Design review: a nanobody against an HPt domain-containing protein from unclassified Shewanella

Target sequence, numbered from 1 along the chain: MINITALSDMFDGDTECVKELLGLYLECNADAATTIEAHYSTQDTEALFHVFHTLSGSLSNLCEEDAVPLIREAEGISKKGEMPSRQQIDVIQQHLSKIAEQVSLSV
Starting nanobody, numbered the same way: QVQLVESGGGLVQPRGSLRLSCAASGFTSSIFMMSWYRQAPGKEREMVSTIYIRRGRTNYSDSVKGRFTISRDNAKNTVYLHMNSLKPEDTAVYYCNAFALDSNPWGQGTQVTVSS

Modelled complex:
Amino acid sequence: MINITALSDMFDGDTECVKELLGLYLECNADAATTIEAHYSTQDTEALFHVFHTLSGSLSNLCEEDAVPLIREAEGISKKGEMPSRQQIDVIQQHLSKIAEQVSLSV
Amino acid sequence: QVQLVESGGGLVQPRGSLRLSCAASGFTSSIFMMSWYRQAPGKEREMVSTIYIRRGRTNYSDSVKGRFTISRDNAKNTVYLHMNSLKPEDTAVYYCNAFALDSNPWGQGTQVTVSS
């Protein structure tokens, strides 16, 4: 989950700035779970690495601390040319769904 | 990823003017905010000016207010620092920074030297 309080503190309590940043996240990452599933199904480890790298960077900048470690682990596996497990993918996709819901309610 | 390249530094006389440029490339649609920082030898890097890309809001450190202006050319993905009334204490390496959604890159820096 994104730590909205920590994120707001980074921007001196400017709630409109925070809403704009969360909107940008949705613009760039709305399809992330679907994209991960497609690349997993084709065993495209290079594409998985790139989507995980973008997500971990994006969520880390949004003060997210629950999913980021899990995404970074899967990122590292994919960088080596290996496939993350089905369970790792499922857990990441569950986190992304909850984060997308959180962001949608906050904008 | 976003990459940043600064330019426009140089040697200038006191009370002179200089314009720094920071060109962004790569995933520039992810850029939320761009900033100028500076670092004199033996000192910590300090914020000089910030611009929020979509809102256009700007902030300045007290030491440069009224003398420096930050602006952006959205079509060129370039941010400028217009420096006027330069003083010897403005001598530093000036760095561009971006807060992008997925990264927080820094440029390599450009030297500004104000002769005493």
């Amino acid at each position: 989950m994104i730590n909205i309080t920590a994120l707001s503190d980074m921007f001196d309590g400017d709630t409109e700035c925070v809403k704009e940043l969360l909107g940008l996240y949705l613009e760039c990452n709305a399809d992330a779970a679907t994209t991960i599933e497609a690349h997993y199904s084709t065993q495209d480890t290079e594409a998985l690495f790139h989507v995980f790298h973008t997500l971990s960077g994006s969520l880390s900048n949004l003060c997210e601390e629950d999913a980021v470690p899990l995404i970074r682990e899967a990122e590292g596996i994919s960088k080596k040319g290996e496939m993350p497990s089905r369970q790792q993918i499922d857990v990441i996709q569950q986190h992304l769904s909850k984060i997308a819901e959180q962001v949608s309610l906050s904008v | 990823q976003v990459q940043l390249v600064e330019s426009g530094g140089g040697l200038v006389q006191p009370r002179g003017s200089l314009r720094l440029s920071c060109a962004a490339s790569g995933f520039t649609s992810s850029i939320f905010m761009m900033s100028w920082y500076r670092q004199a030898p033996g000192k910590e890097r300090e914020m000089v000016s910030t611009i929020y890309i979509r809102r256009g809001r700007t902030n300045y450190s007290d030491s440069v207010k009224g003398r420096f202006t930050i602006s952006r050319d959205n079509a060129k993905n370039t941010v400028y620092l217009h420096m006027n009334s330069l003083k010897p204490e403005d001598t530093a390496v000036y760095y561009c920074n971006a807060f992008a959604l997925d990264s927080n890159p820094w440029g390599q820096g450009t030297q500004v030297t104000v002769s005493s």

Every structure and every outcome below is computed by a structure prediction model; none has been tested by experiment.

1. The first step makes two swaps in the starting nanobody, which serves as the first reference: S29D in CDR1 and R55T in CDR2. The prediction shows no real change, and the reference stays as it is. R55 forms a salt bridge with target D14 and lies against E20; T55 keeps only the E20 contact. D29 sits at the edge, near L24 and C28, much as S29 did. Binder M33 picks up F11, which may help offset the lost charge pair.

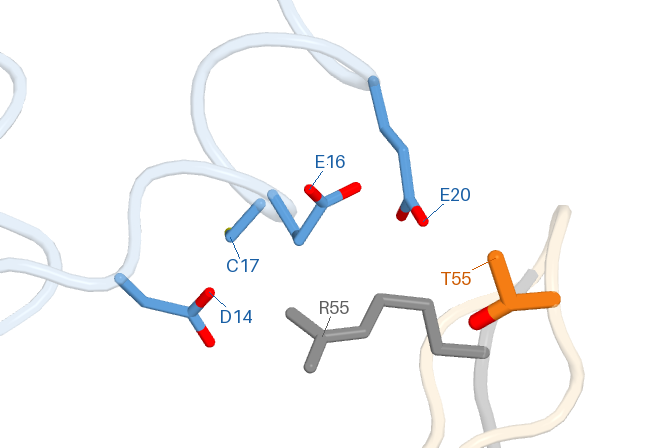
Close-up of R55T beside target D14, E16, C17 and E20, with the old side chain gray, the new one orange and the target blue. These views use one predicted model apiece and draw its polar contacts as dashes; the text follows the consensus of the predictions, so the two can differ.

2. Step 2 combines Y52E and R57F in CDR2 with L101P in CDR3. It comes out behind in the prediction, so none of the three is kept. The binder shifts on the target. L101 had reached L24, Y25, C28 and S58, with a backbone hydrogen bond to N61; P101 keeps only L24. F57 gains contacts with F11, D12, D14 and C17 but gives up the salt bridge from R57 to D14, and R54 loses its own to E27. The likely reason is that new greasy contact does not repay the lost charge pairs and leucine packing.

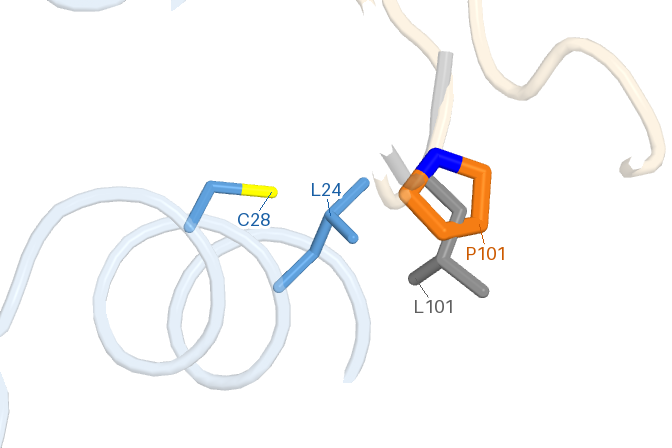
Close-up of L101P beside target L24 and C28, with the old binder laid onto the new pose.

3. Step 3 tries F32L in CDR1 with L101G and D102E in CDR3. The result is a large predicted loss, and the reference stands. The model no longer places the binder with confidence, so there are no new contacts to read. In the reference, F32 covers F11, C17, E20 and L21, L101 fills the space by L24, Y25, C28 and S58, and D102 touches T54. Glycine has no side chain to fill that space, a probable part of the problem, though the step cannot separate the three swaps.

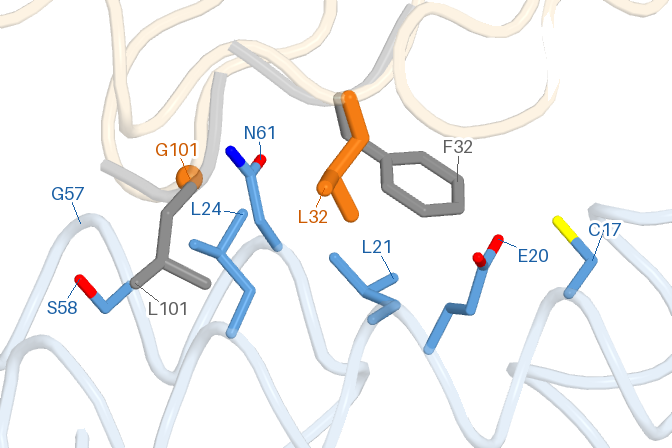
Close-up of L101G and F32L beside target C17, E20, L21, L24, G57, S58 and N61, with the variant laid onto the earlier design's pose.

4. Step 4 pairs S29R in CDR1 with D102F in CDR3. It comes out ahead in the prediction, and both swaps carry forward into a new reference. S29 had only grazed L24; R29 forms a salt bridge with E27, replacing the one R54 loses. D102 touched T54 alone, while F102 covers C28, T54 and S58. Elsewhere Y52 gains a hydrogen bond to D12 and L101 gains L21. A plausible reading is that the positive charge suits E27 and the aromatic ring suits the helix surface around C28, but the two were not tested apart.

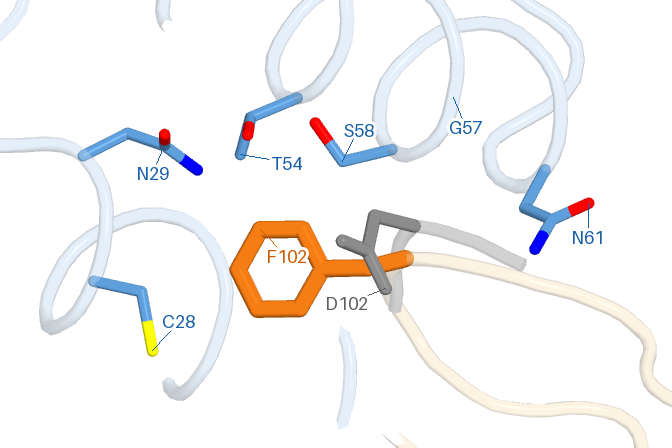
Close-up of D102F beside target C28, N29, T54, G57, S58 and N61.

5. Step 5 brings S30Y in CDR1, R57Y in CDR2 and S103R in CDR3. This is a predicted loss, and the reference is unchanged. Some contacts improve: Y30 lies on L24 and C28, where S30 only grazed L24, and R103 reaches H53 with a hydrogen bond. Against that, F27 loses C28, and Y57 keeps just a slight touch on D12. Losing a positive charge near D12 may matter, but the contacts do not settle it.

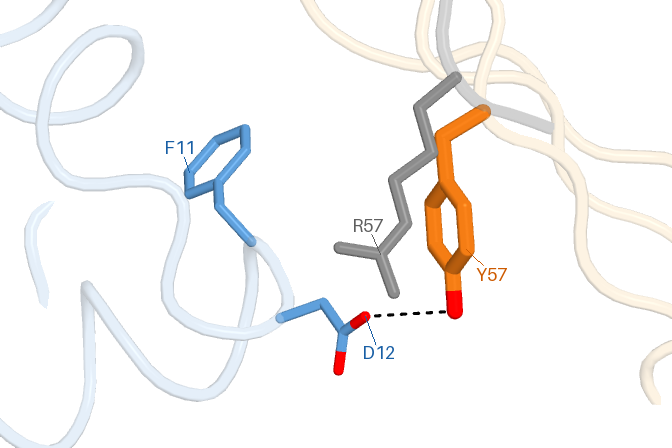
Close-up of R57Y beside target F11 and D12.

6. Step 6 joins R29Q, Y52H and L101V, one swap in each CDR. It is computed to be strongly unfavorable, and all three are dropped. Q29 loses the salt bridge with E27. H52 trades F11 and the hydrogen bond to D12 for contact with C17. V101 keeps L24, C28, S58 and the backbone bond to N61 but no longer reaches L21, Y25 or L62. Valine is shorter than leucine, which probably explains the lost reach; R55's new contacts with E20 do not make up the difference.

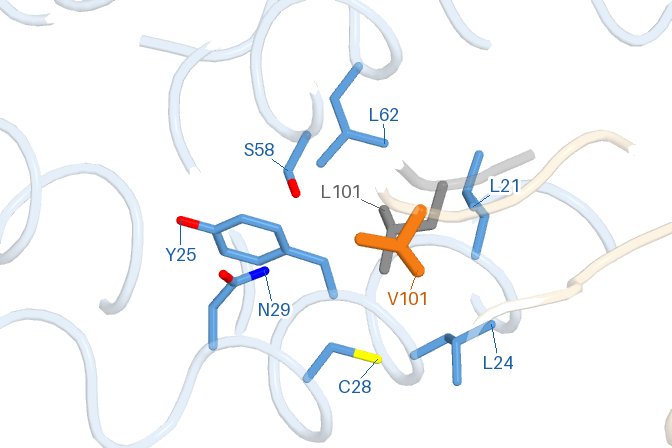
Close-up of L101V beside target L21, L24, Y25, C28, N29, S58 and L62.

7. Step 7 puts F27L and S30E in CDR1 together with L101P in CDR3. A large predicted loss follows, and the reference holds. No reliable placement emerges. What was at stake is F27's contact with C28, S30's light touch on L24, and the broad packing of L101 from L21 to L62. Proline's smaller side chain probably fills that space poorly, though E30 and L27 may share the blame.

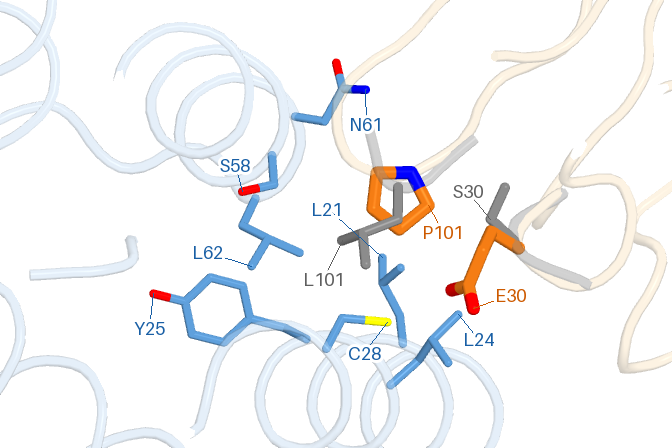
Close-up of L101P and S30E beside target L21, L24, Y25, C28, S58, N61 and L62, with the variant laid onto the earlier design's pose.

8. Step 8 changes F32W and M33V in CDR1 and R54V in CDR2. The variant falls far behind in the prediction, so nothing is carried forward. The complex loses its confident pose. In the reference F32 nestles among F11, E20, L21 and L24, M33 grazes M10 and F11, and R54 forms a salt bridge with E20. Valine cannot make that charge pair, a likely cost; whether tryptophan is too bulky for F32's place remains open.

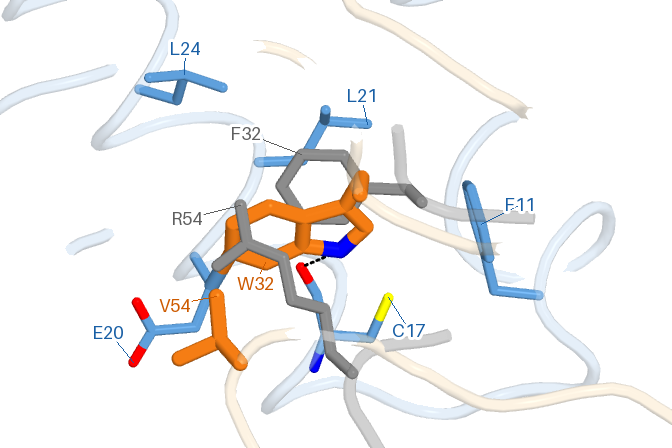
Close-up of F32W and R54V beside target F11, C17, E20, L21 and L24.

9. Step 9 tests S30N, N59T and L101Y, again one per CDR. The predicted loss is large, and the reference remains. Y101 looks good locally: it keeps every packing partner of L101 except L62, retains the backbone bond to N61, and adds a hydrogen bond to target N29. The damage appears elsewhere. T59 loses N59's hydrogen bond to D12, Y52 loses its own to D12, R29 loses E27, and F27 loses C28. Tyrosine's extra bulk may push neighboring contacts out of place.

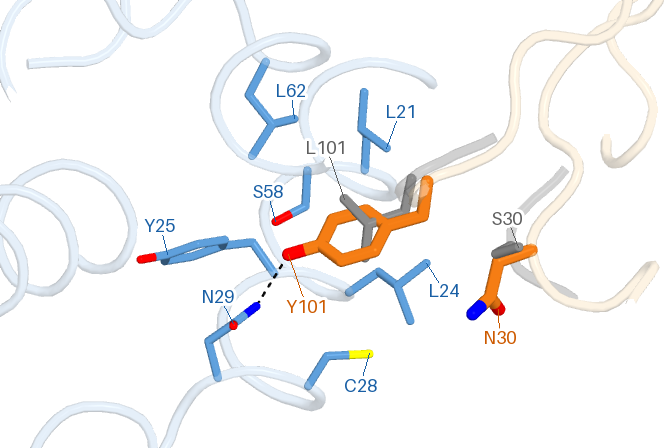
Close-up of L101Y and S30N beside target L21, L24, Y25, C28, N29, S58 and L62.

10. Step 10 uses M33R in CDR1 with A100V and F102N in CDR3. It lands far behind in the prediction, and all three swaps are left out. R33 gains a side-chain hydrogen bond to the backbone of M10, and V100 keeps the backbone bond to N61. N102, however, holds only S58, losing C28 and T54. Asparagine is small and polar where phenylalanine gave a broad greasy face, the clearest visible cost here.

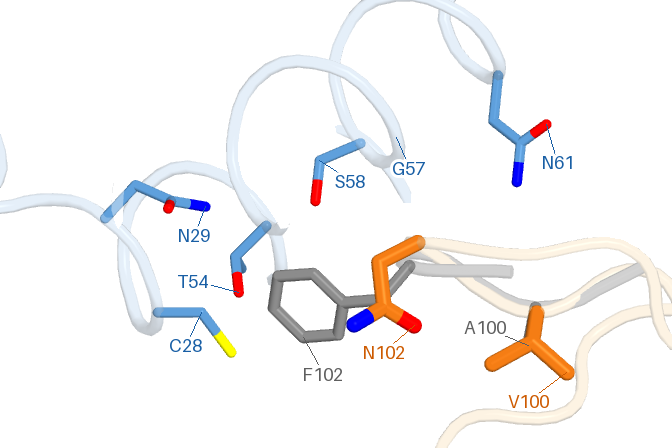
Close-up of F102N and A100V beside target C28, N29, T54, G57, S58 and N61.

11. Step 11 offers S30Y, N59T and L101F. The outcome is a predicted loss, and the reference is kept. F101 retains L24, Y25, C28, S58 and the backbone bond to N61 but misses L21 and L62. Y30 gains L24. T59 has no lasting target contact, and the links from Y52 to D12, R29 to E27 and F27 to C28 all disappear. As with tyrosine, a larger ring at 101 may disturb its surroundings, although N59T is present both times.

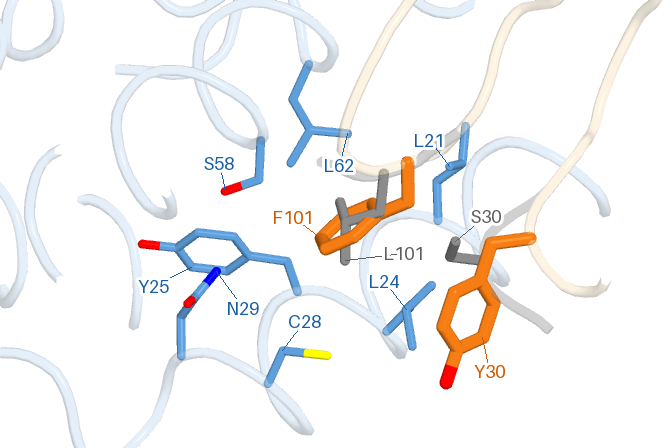
Close-up of L101F and S30Y beside target L21, L24, Y25, C28, N29, S58 and L62.

12. Step 12 groups R29F in CDR1, Y52G in CDR2 and A100S in CDR3. It is computed to be highly unfavorable, and the reference does not move. The model cannot settle on a binding pose. R29's salt bridge with E27 is impossible for phenylalanine, and glycine has no side chain to replace Y52's contact with F11 or its bond to D12. These losses probably weigh more than A100S, since A100 meets N61 through its backbone.

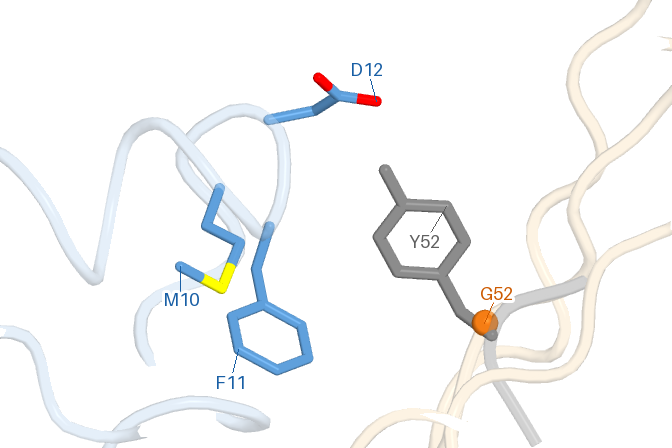
Close-up of Y52G beside target M10, F11 and D12, with the variant laid onto the earlier design's pose.

13. Step 13 makes M33R in CDR1 and F99L in CDR3. The prediction drops sharply, and neither swap is adopted. Confidence in the pose is gone. F99 rests against M10, F11, L21 and N61 in the reference, while M33 only grazes M10 and F11. Leucine is smaller and lacks the aromatic ring, so F99L is the more probable cause, but not a proven one.

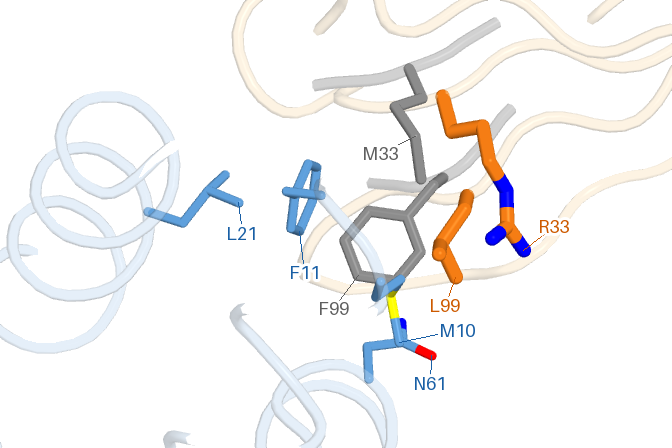
Close-up of F99L and M33R beside target M10, F11, L21 and N61.

14. Step 14 sets Y52I in CDR2 beside L101D and F102Q in CDR3. Another large predicted loss results, and the reference stays. No dependable pose is found. L101 and F102 together cover L21, L24, Y25, C28, T54, S58 and L62. Placing a negative charge at 101, among mostly greasy side chains, is likely costly; the other two swaps also remove aromatic rings.

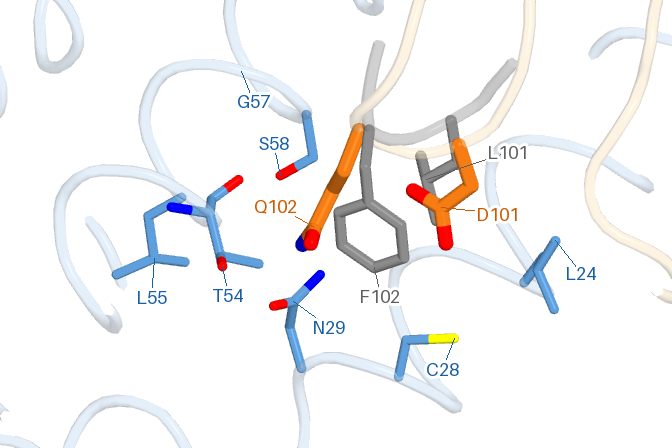
Close-up of L101D and F102Q beside target L24, C28, N29, T54, L55, G57 and S58, with the variant laid onto the earlier design's pose.

15. Step 15 swaps M33Y in CDR1 and R57Y in CDR2. The pair comes out far behind in the prediction and is set aside. The pose is no longer confident. Both original residues touch the target only lightly, M33 at M10 and F11, R57 at F11 and D12, so the contacts do not explain so large a drop. Loss of R57's positive charge near the acidic loop is one possible factor.

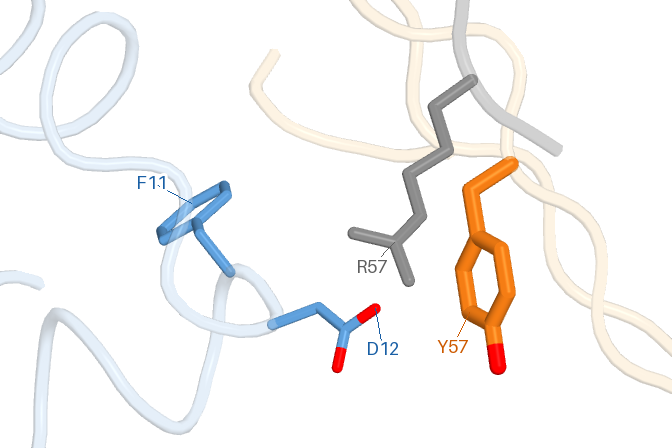
Close-up of R57Y beside target F11 and D12.

16. Step 16 takes R29E, Y52M and F99M, one from each CDR. It is a large predicted loss, and the reference carries on unchanged. The model gives no trustworthy placement. E29 would set a negative charge where R29 had paired with E27, so repulsion is a reasonable suspicion. M52 and M99 also replace aromatic rings that had met F11.

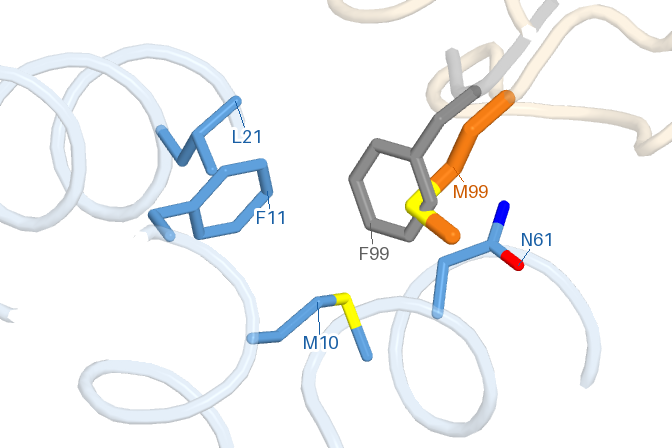
Close-up of F99M beside target M10, F11, L21 and N61.

17. Step 17 joins M33R in CDR1, Y52L in CDR2 and A100S in CDR3. It comes out far ahead in the prediction, and all three swaps enter the new reference. R33 makes a side-chain hydrogen bond to the backbone of M10, where M33 only grazed the surface. L52 keeps F11 and adds D14 but gives up Y52's bond to D12. S100 keeps the backbone bond to N61, while L101 loses its own. R55 gains C17. These modest changes do not fully account for the size of the gain, and no single swap can claim it.

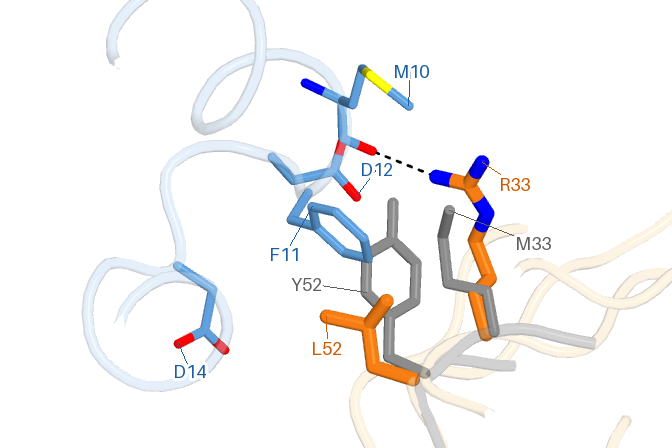
Close-up of Y52L and M33R beside target M10, F11, D12 and D14.

18. Step 18 applies R54H in CDR2 with L101F and F102V in CDR3. The prediction falls a long way, and the reference is retained. The binder again lacks a confident pose. R54 had paired with E20, L101 had packed from L21 to L62, and F102 had covered C28, T54 and S58. Valine offers much less surface than phenylalanine, one likely weakness among three changes.

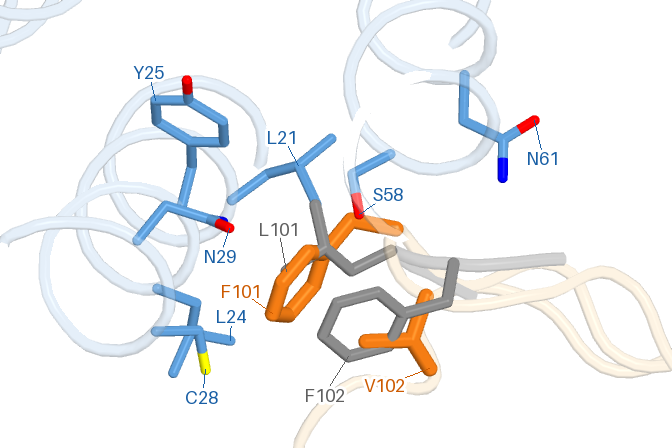
Close-up of L101F and F102V beside target L21, L24, Y25, C28, N29, S58 and N61.

19. Step 19 pairs F32I in CDR1 with S103Q in CDR3. It is a predicted loss, and neither swap is kept. I32 still meets F11, E20 and L21 but loses L24, and L101 loses L62. Q103 grazes N61 just as S103 did. R33 gains F11, L52 gains C17 and R54 packs on E20, yet these do not compensate. The smaller, non-aromatic side chain at 32 is the probable cause.

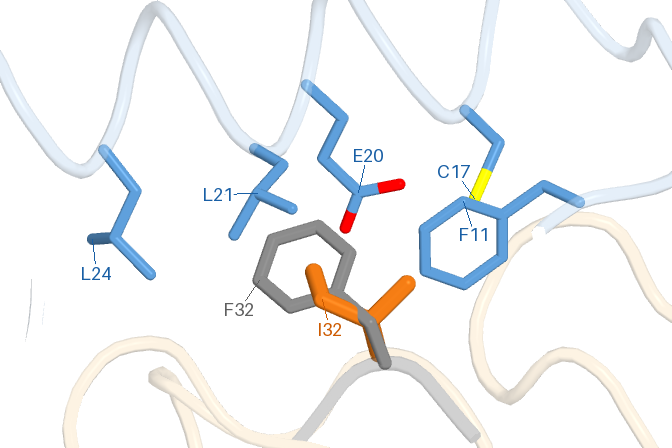
Close-up of F32I beside target F11, C17, E20, L21 and L24.

The overall best is the step 17 design, which carries S29R, M33R, Y52L, A100S and D102F and is predicted to be far better than the starting nanobody.

Final nanobody: QVQLVESGGGLVQPRGSLRLSCAASGFTRSIFRMSWYRQAPGKEREMVSTILIRRGRTNYSDSVKGRFTISRDNAKNTVYLHMNSLKPEDTAVYYCNAFSLFSNPWGQGTQVTVSS

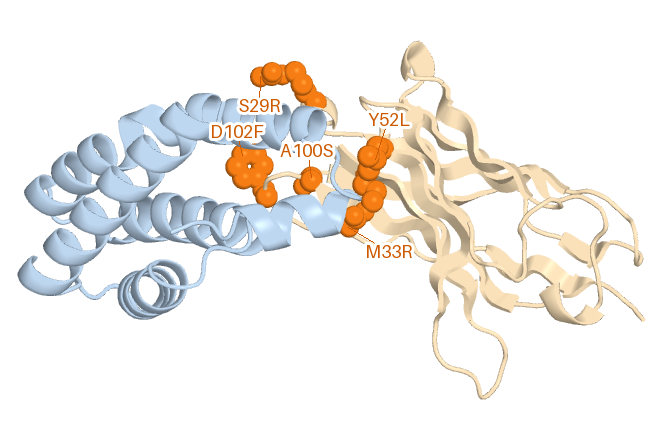
The whole final complex, with the target pale blue, the binder pale orange, and the side chains that differ from the start shown as orange spheres.

What this target wants from a binder, as the predictions favor it, is a greasy center with positive charge around it. L101 is the broadest contact, among L21, L24, Y25, C28, S58 and L62. Proline, glycine, valine, aspartate, tyrosine and phenylalanine there all fell behind, always alongside other swaps, so keeping leucine is the safest choice. Aromatic rings are favored at F99, against M10, F11 and L21; at F32, against F11, L21 and L24; and at F102, against C28, T54 and S58. Smaller or polar replacements fared worse, and so did tryptophan at 32.

The target's acidic residues favor arginine: R29 toward E27, R54 toward E20, and R55 and R57 toward D14. Avoid negative charge at 29 in the present design, and avoid removing the charge at 54 or 57. R55 is less certain, since R55T made no real difference in the starting context. N59, bonded to D12, is worth keeping, as both trials of threonine there fell behind in company.

Treat R33, L52 and S100 as a set. M33R fell behind in two other combinations and A100S in one, so neither is a dependable gain by itself. The most useful next test would be to separate those three swaps.